The target is a DUF4355 domain-containing protein from an unclassified Exiguobacterium.

Target sequence: MENNTNETVGTVETNTETPNALTQEAVQEMIAAALAEKDKELDRVRNEYGKKLKTKEQELQTIKTSNMTEAEKQAQALEDARNEITQKERDLLERENKLFAVDALNKAEMPLTFLEFVTSDSEEVTTSKIETLKTTFDSEVQKAVDAAFKNKGRTVAKGTGGAVTAQDFEKMTYQQRVELYKNDPALYNTLSAGN

Starting minibinder sequence: SDEEASLIIQVAILKVPVLAMRPFGGVSEATIERLIRKAEEYIKELSKFDSEQAKEALERAKRLLKQIKAYRVENRRRERRRRRRS

In silico complex, binder last:
């Protein structure tokens, strides 16, 4: 035990009764109190640095999260740019295919209303579609013109009788004969029976 | 009349794209709707005439309208399947 010396101030006569001379117990109590106070100070410092460390950790986590969000934004922007380029390439090819189809329709003397139906990724396919449509278009239009003007002329000119001769009947197509039967059965029967 | 003859010819012209829709494909919804409107218009105008030719053209236009509407249903189903895959 440390009897250090504390000479404190006790005179010789008082030292024998009073604890002017520090007893070993009093010194131990003083040392324990000093250590307890140092322990409180260390706890206070630990708490302060613990709070500062937590604050720094939160700041670092925020910075990390912000950097990750920024990288995600950049990755999304790159993907968006790639998709935009791909879409522009598709649009350009589509336009080129349409321009070919417009030129091909014009050369075939076909209405441009057929553009959407004939445009394709292949010039050969587009040309084949136009040829198929042109054959169908010319045939259907001719049939409709023949039916419309032949029947209209007869209907307008006379009503019914007299407008159709036996010679006209022999030249009629199947559809025209069917139309004649529907329009004027008596005339049909007359023409089919002897003329 | 000139109006009746023109309508009969327009129905024949309408038949051509209707025949092409299925084998050629790639027809937009806007074009399908335009064809429906044309068919409906021809049906309305042809109903004003009593001639046999006008009645026959009217029936052709009605059949074409039915075919266009059937194609619209198939096209909408095809578009829904494509969106699900992408």
């Amino acid at each position: 035990m440390e009897n250090n010396t504390n000479e404190t101030v006790g005179t010789v006569e008082t030292n024998t009764e009073t604890p002017n001379a520090l007893t070993q117990e009093a010194v131990q109590e003083m040392i324990a109190a000093a250590l307890a106070e140092k322990d409180k100070e260390l706890d206070r410092v630990r708490n302060e640095y613990g709070k500062k460390l937590k604050t720094k950790e939160q700041e670092l986590q925020t910075i990390k999260t912000s950097n990750m969000t920024e990288a995600e934004k950049q990755a999304q922007a790159l993907e968006d740019a790639r998709n935009e380029i791909t879409q522009k390439e598709r649009d350009l090819l589509e336009r080129e295919n349409k321009l070919f189809a417009v030129d091909a329709l014009n050369k075939a003397e076909m209405p441009l209303t057929f553009l959407e139906f004939v445009t394709s990724d292949s010039e050969e396919v587009t040309t084949s579609k136009i040829e198929t449509l042109k054959t169908t278009f010319d045939s259907e239009v001719q049939k409709a013109v023949d039916a419309a003007f032949k029947n209209k002329g007869r209907t307008v000119a006379k009503g019914t009788g007299g407008a159709v001769t036996a010679q006209d009947f022999e030249k009629m197509t199947y559809q025209q004969r069917v139309e004649l039967y529907k329009n004027d059965p008596a005339l049909y029967n007359t023409l089919s029976a002897g003329n | 009349s000139d109006e009746e003859a023109s309508l009969i010819i327009q129905v024949a012209i309408l038949k051509v794209p209707v025949l092409a829709m299925r084998p050629f494909g790639g027809v937009s919804e806007a074009t399908i709707e335009r064809l429906i409107r044309k068919a409906e218009e021809y049906i309305k105008e042809l109903s004003k005439f009593d001639s046999e030719q006008a009645k026959e053209a009217l029936e052709r236009a009605k059949r074409l309208l039915k075919q266009i509407k059937a194609y619209r249903v198939e096209n909408r189903r095809r578009e829904r399947r494509r969106r699900r895959r992408s």

All structures and binding effects described here come from computation, not measurement.

## Variant 1: L35A and N75H

In the starting binder, Leu35 of helix 2 only grazes target Phe117, and Asn75 of helix 3 has no stable target contact. Our calculations indicate that L35A with N75H favors complex formation, and this variant becomes the template.

Neither new side chain holds a contact, but the binder repositions. Its Ile13, Val16 and Leu19 gain contacts with target Phe114, Leu133 and Thr136, respectively. Binder Lys15 and Phe24 lose packing against target Glu140 and Leu133, and binder Ser28 loses a backbone hydrogen bond to target Glu116. The benefit is probably indirect, through the seating of helix 1, and cannot be assigned to either replacement.

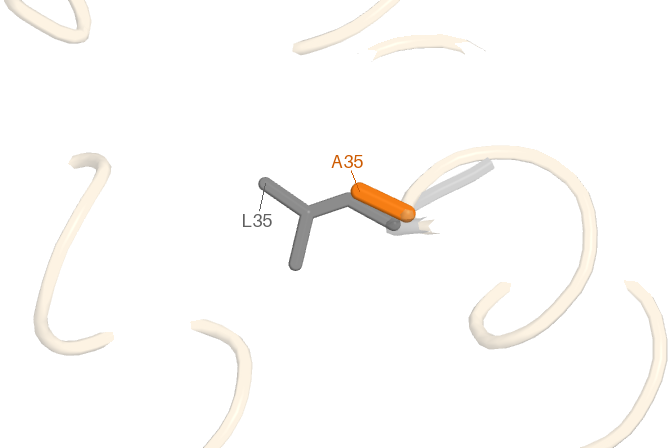
L35A is shown with the old side chain in gray and the new in orange; target residues, blue in these close-ups, are too distant to appear. In every panel, a dashed line is a polar contact in that particular model; some don't hold up in repeat predictions, and the text doesn't count them.

## Variant 2: V27I

Binder Val27, in the loop after helix 1, rests against target Phe117. V27I is predicted to impair binding, and the template is retained.

Ile27 reaches the same ring, while the binder shifts. The extra methyl group finds no new partner and may fit less comfortably than valine.

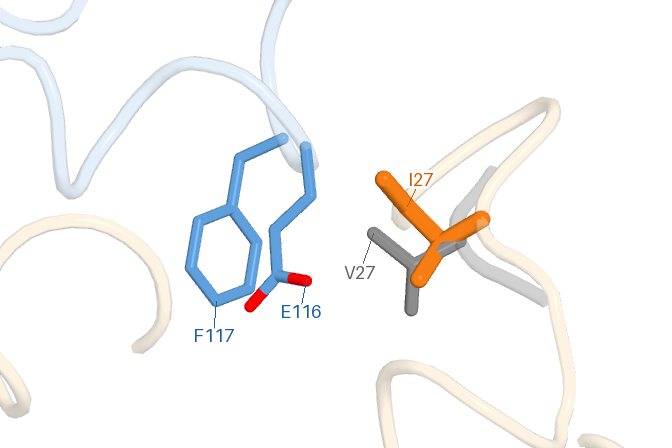
V27I is shown with target Glu116 and Phe117.

## Variant 3: L19F and A20M

On binder helix 1, Leu19 contacts target Thr136 and Glu140, and Ala20 contacts target Thr132, Leu133 and Thr136. The computed verdict on L19F with A20M is that it strongly destabilizes binding, so neither is kept.

The variant has no reliably modelled binding position. Enlarging two adjacent side chains may crowd the target helix, although either replacement alone could be responsible.

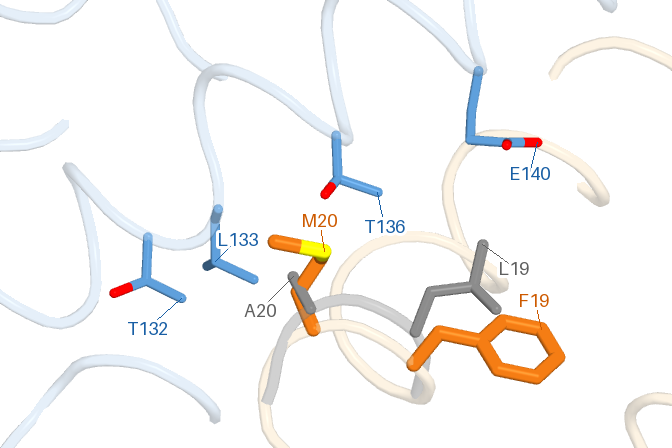
L19F and A20M are overlaid on the template's pose beside target Thr132, Leu133, Thr136 and Glu140.

## Variant 4: V16S

Binder Val16, in helix 1, sits among target Phe114, Leu133, Thr136, Phe137 and Glu140. In the predictions, V16S amounts to a large setback and is discarded.

No dependable complex emerges. Serine is smaller and polar, so it probably leaves this largely hydrophobic site underfilled and places a hydroxyl where shedding water is costly.

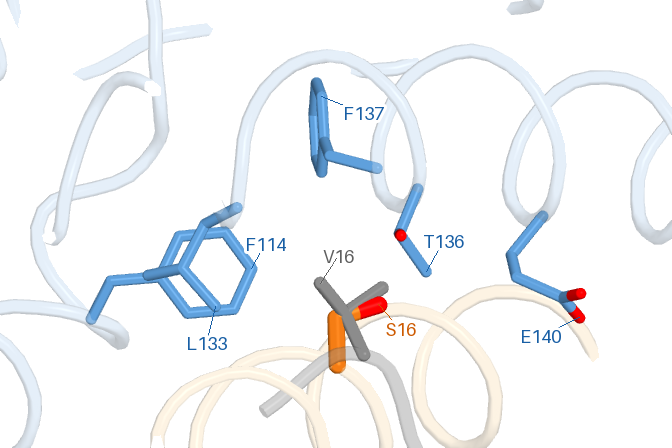
V16S is overlaid on the template's pose among target Phe114, Leu133, Thr136, Phe137 and Glu140.

## Variant 5: P17Q and R84G

Binder Pro17, within helix 1, lies against target Phe114 and Phe117, while Arg84 in the binder's tail has no lasting contact. Put simply, P17Q with R84G is expected to make the binder stick more tightly, and this variant becomes the template.

Gln17 keeps both aromatic contacts and adds a hydrogen bond to target Thr113; Gly84 makes no contact. As the pose adjusts, binder Lys15, Ala20 and Phe24 gain packing against target Glu140, Phe117 and Leu133, respectively. Binder Val16, Leu19 and Ala20 lose it against target Leu133, Thr136 and Thr132. The new hydrogen bond and the removal of a helix-disrupting proline are plausible causes, but a contribution from R84G is not excluded.

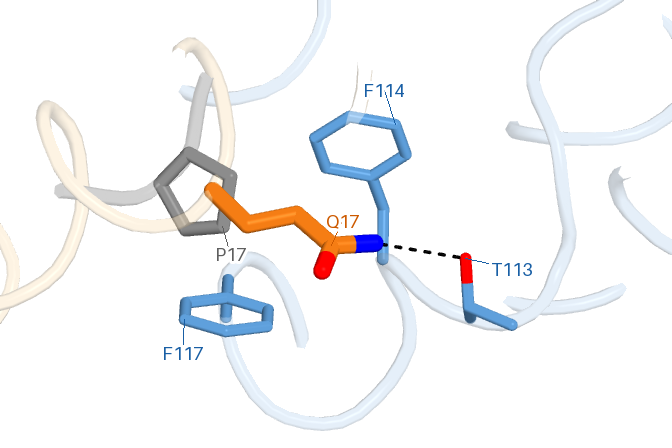
P17Q is shown with target Thr113, Phe114 and Phe117.

## Variant 6: A5L and I8R

Near the start of binder helix 1, Ala5 touches target Phe149, and Ile8 touches target Ala144 and Ala148. Our calculations indicate that A5L with I8R strongly disfavors complex formation, and the template stands.

The binder can no longer be placed with confidence. Arginine would bring a charge onto a nonpolar alanine surface, which makes it the likelier cause, though the two effects are not separated.

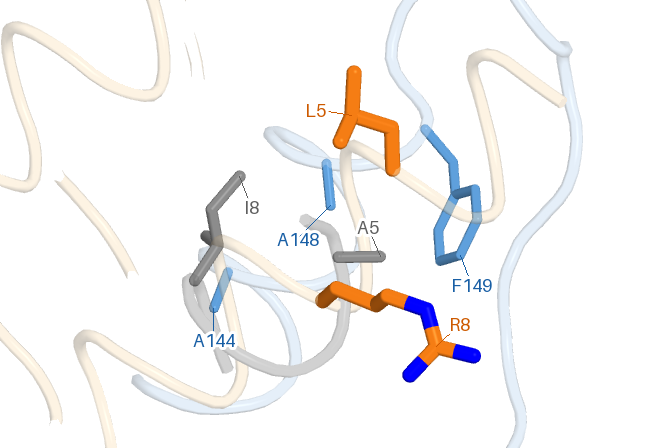
A5L and I8R are overlaid on the template's pose near target Ala144, Ala148 and Phe149.

## Variant 7: V16Y and F24W

Binder Val16 now contacts target Phe114, Thr136, Phe137 and Glu140, and binder Phe24, late in helix 1, meets target Lys129, Thr132 and Leu133. V16Y with F24W is predicted to impair binding severely and is not adopted.

No trustworthy pose is found. Tyrosine may overfill the site that serine probably underfills, suggesting a need for a compact hydrophobic residue at binder position 16. The bulkier Trp24 could also contribute.

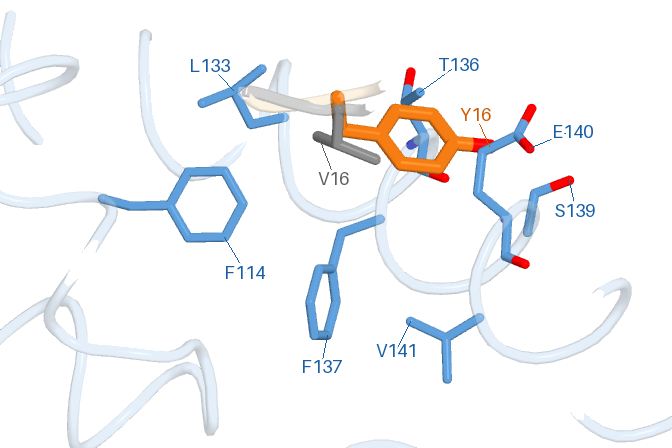
V16Y is overlaid on the template's pose, with target residues including Phe114, Thr136, Phe137 and Glu140.

## Variant 8: A20Q and K44R

Binder Ala20 faces target Phe117 and Leu133, whereas Lys44 of binder helix 2 has no regular partner on the target. The computed verdict on A20Q with K44R is destabilizing for binding, and both are dropped.

Gln20 retains the two contacts and Arg44 makes none. However, binder Ala12 loses target Glu140, and binder Phe24 loses target Thr132 and Leu133. A polar amide between hydrophobic residues may disturb the neighboring packing, though A20Q is not tested alone.

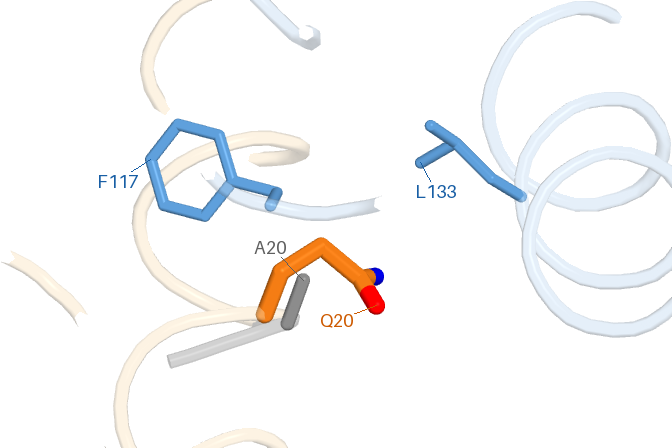
A20Q is shown with target Phe117 and Leu133.

## Variant 9: R72L

Binder Arg72, in helix 3, has no persistent contact with the target. In summary, R72L is a neutral change for predicted binding, and the template is unchanged.

The pose moves, but Leu72 also stays off the interface, which probably explains why losing the charge matters little.

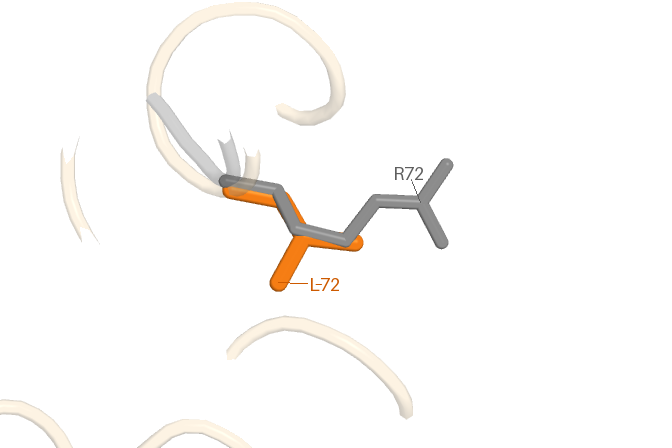
R72L is shown with no target residue close enough to draw.

## Variant 10: A5Y

Binder Ala5 touches target Phe149 at one end of the interface. Put simply, A5Y is expected to leave the binder sticking about as before, and it is not carried forward.

Tyr5 reaches target Ala148 as well as Phe149, while binder Ile9 loses target Ala144, so gain and loss may cancel. Room for a large residue here also points toward I8R as the main problem in variant 6.

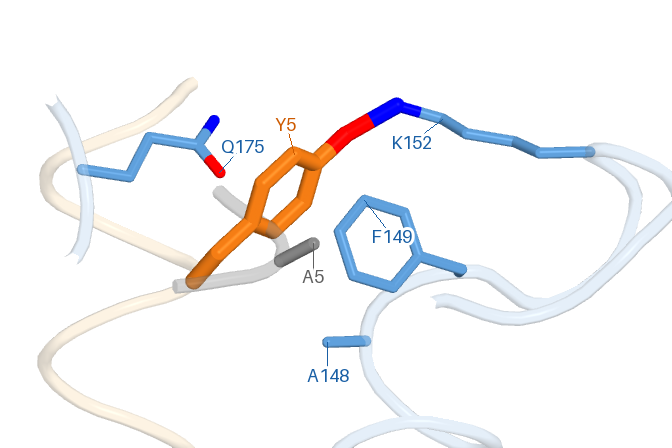
A5Y is shown with target Ala148, Phe149, Lys152 and Gln175.

## Variant 11: P23K

Binder Pro23 lies late in helix 1 without a steady hold on the target. Our calculations indicate that P23K favors complex formation, and this variant becomes the template.

Lys23 settles against target Thr132. That contact may help, but lysine also restores the backbone NH that proline lacks, so the gain could instead come from a better-formed helix beside binder Phe24.

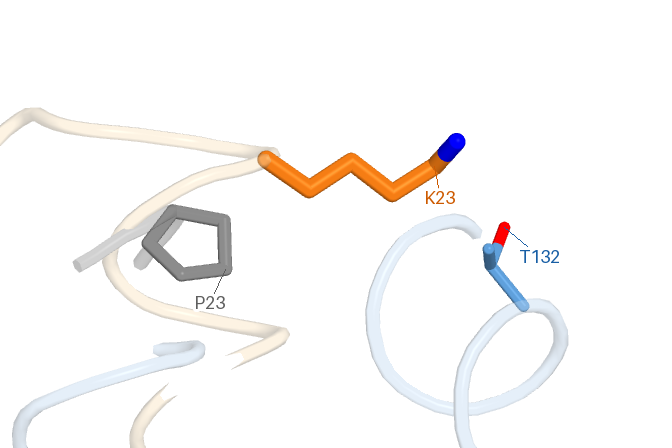
P23K is shown with target Thr132.

## Variant 12: Q10D and K23E

In binder helix 1, Gln10 has no stable target contact and Lys23 touches target Thr132. Q10D with K23E does not appreciably move predicted binding, so the template is kept.

Neither acidic residue maintains a contact. Since both the positive charge and the Thr132 contact disappear without evident cost, the benefit of P23K more likely comes from removing proline.

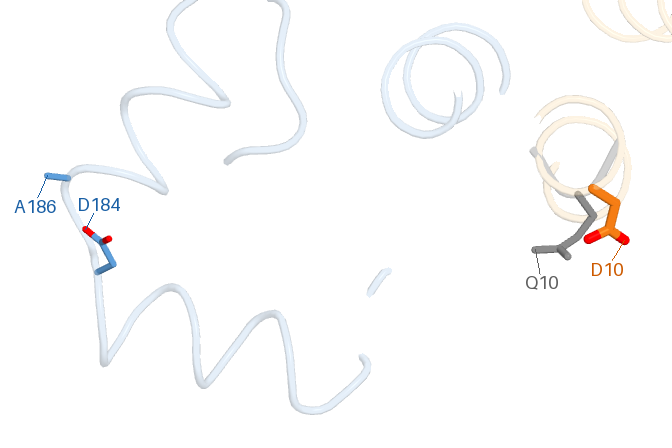
Q10D is shown with target Asp184 and Ala186.

## Variant 13: I8L and K38R

Binder Ile8 lies on target Ala144 and Ala148, and Lys38 of binder helix 2 brushes target Thr113. The computed verdict on I8L with K38R is neutral for binding, and neither is retained.

In a shifted pose, Leu8 covers target Ala147 and Ala148, and Arg38 skims target Phe117. Binder Gln53 gains target Ala147, while binder Ala5 loses target Phe149. The alanine patch appears to accept either branched hydrophobic side chain.

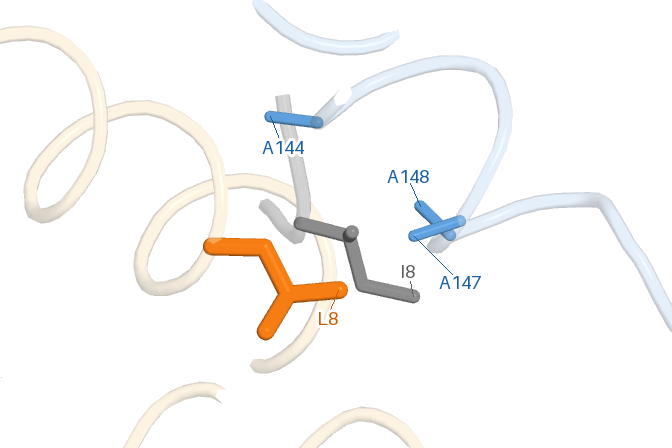
I8L is shown with target Ala144, Ala147 and Ala148.

## Variant 14: M21I and E41Q

Binder Met21, in helix 1, leans on target Phe117, while Glu41 in binder helix 2 has no consistent contact. Overall, M21I with E41Q is a neutral change in the predictions, leaving the template in place.

Ile21 preserves the Phe117 contact and Gln41 forms none. Either nonpolar side chain at position 21 seems able to cover the ring.

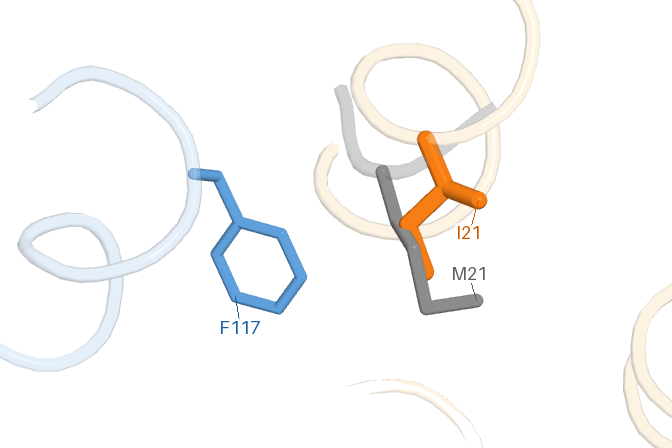
M21I is shown with target Phe117.

## Variant 15: Q10E

Binder Gln10 belongs to helix 1 but does not steadily engage the target. With Q10E, the binder is expected to stick much as before, and the replacement is not kept.

Glu10 likewise has no contact. As with aspartate in variant 12, a negative charge seems tolerated because this position lies outside the binding face.

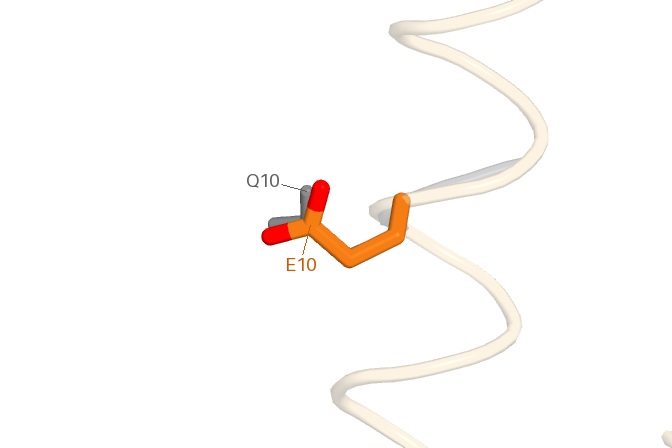
Q10E is shown with no target residue near enough to appear.

## Variant 16: Q17H and A20L

Binder Gln17 hydrogen-bonds to target Thr113 and contacts Phe114 and Phe117, while binder Ala20 touches target Leu133. Our calculations indicate that Q17H with A20L is neutral toward complex formation, and the template remains.

His17 reproduces the glutamine's interactions, and Leu20 adds target Phe114. The binder shifts: its Ile13 gains target Phe137, its Val27 meets target Glu116, and its Ser28 regains the backbone hydrogen bond to Glu116. Binder Phe24 loses target Leu133, and binder Arg34 loses a salt bridge to Glu116. These exchanges may balance. Position 20 can evidently hold leucine in this setting, so size alone is unlikely to explain the results with methionine and glutamine.

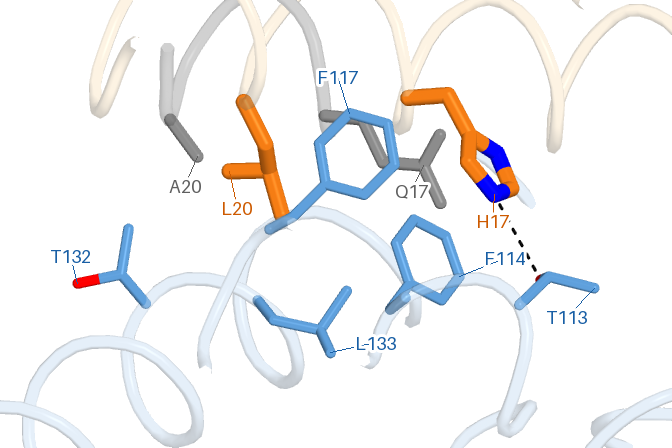
Q17H and A20L are shown with target Thr113, Phe114, Phe117, Thr132 and Leu133.

## Variant 17: E41M

Binder Glu41, in helix 2, forms no lasting target contact. E41M leaves predicted binding essentially unmoved and is not adopted.

Met41 finds no steady partner either. Together with variant 14, this suggests that the interface is largely indifferent to charge and polarity here.

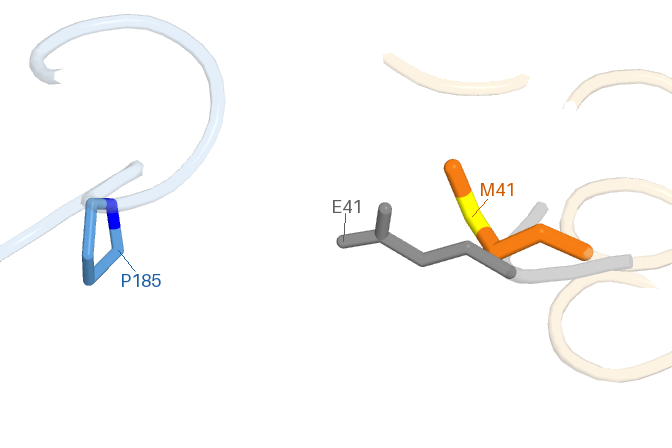
E41M is shown with target Pro185.

## Variant 18: K23M and Q53E

Binder Lys23 contacts target Thr132, and Gln53 of binder helix 3 lightly touches target Ala147. The computed verdict on K23M with Q53E is neutral for binding, so the template is retained.

Met23 only grazes Thr132, while Glu53 sits more firmly against Ala147. These peripheral changes may offset each other or simply matter little, and position 23 again appears not to require lysine.

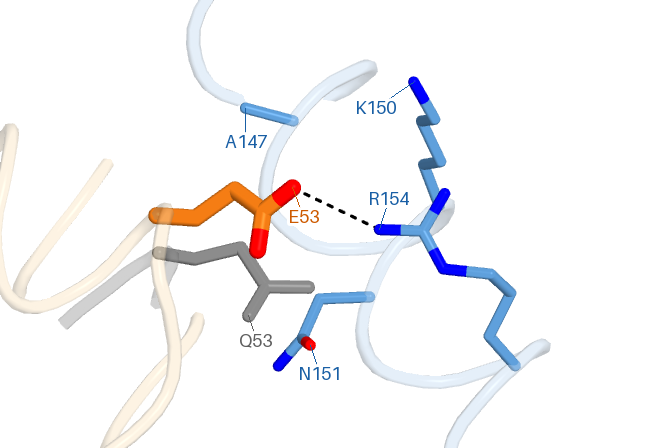
Q53E is shown with target Ala147, Lys150, Asn151 and Arg154.

## The resulting design

The best design is variant 11, which carries P17Q, P23K, L35A, N75H and R84G. Its predicted binding is far better than that of the starting binder, and its interface is modelled with confidence.

Final sequence: SDEEASLIIQVAILKVQVLAMRKFGGVSEATIERAIRKAEEYIKELSKFDSEQAKEALERAKRLLKQIKAYRVEHRRRERRRRGRS

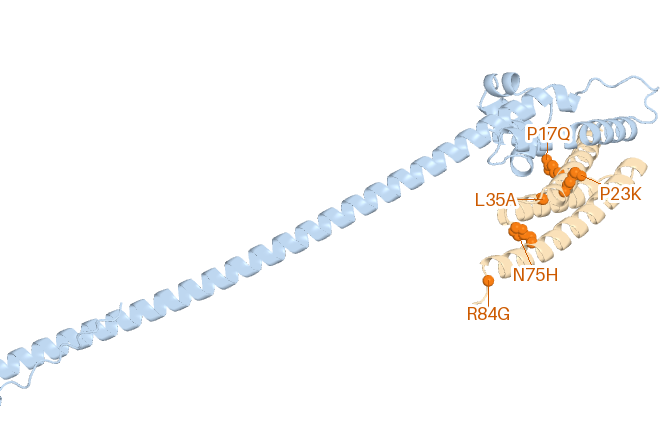
The final complex is shown with the target in pale blue, the binder in pale orange and the side chains that differ from the start as orange spheres.

## What the predictions favor

The predictions favor a binder that lays a largely hydrophobic helix along the target's helical surface. At its center, binder position 16 suits a compact nonpolar residue such as valine, against target Phe114, Thr136, Phe137 and Glu140. Binder Ile13, Met21 and Val27 add cover for target Phe114 and Phe117, with isoleucine tolerated at 21 but disfavored at 27. At one end, isoleucine or leucine at binder position 8 joins Ile9 on the alanine-rich stretch from target Ala144 to Ala148, and position 5 accepts alanine or tyrosine. At the other, binder Phe24 meets target Lys129, Thr132 and Leu133, beside a nonpolar alanine or leucine at binder position 20.

Polar interactions border this strip. Glutamine or histidine at binder position 17 hydrogen-bonds to target Thr113, and binder Lys15 and Arg34 form salt bridges with target Glu140 and Glu116, although neither bridge is tested directly. Binder positions 10, 41 and 72 tolerate the replacements tried.

The predictions argue against serine at binder position 16 and proline at 23. On the weaker evidence of paired replacements, they also discourage proline at 17, arginine at 8, glutamine at 20, and the enlargements L19F with A20M and V16Y with F24W.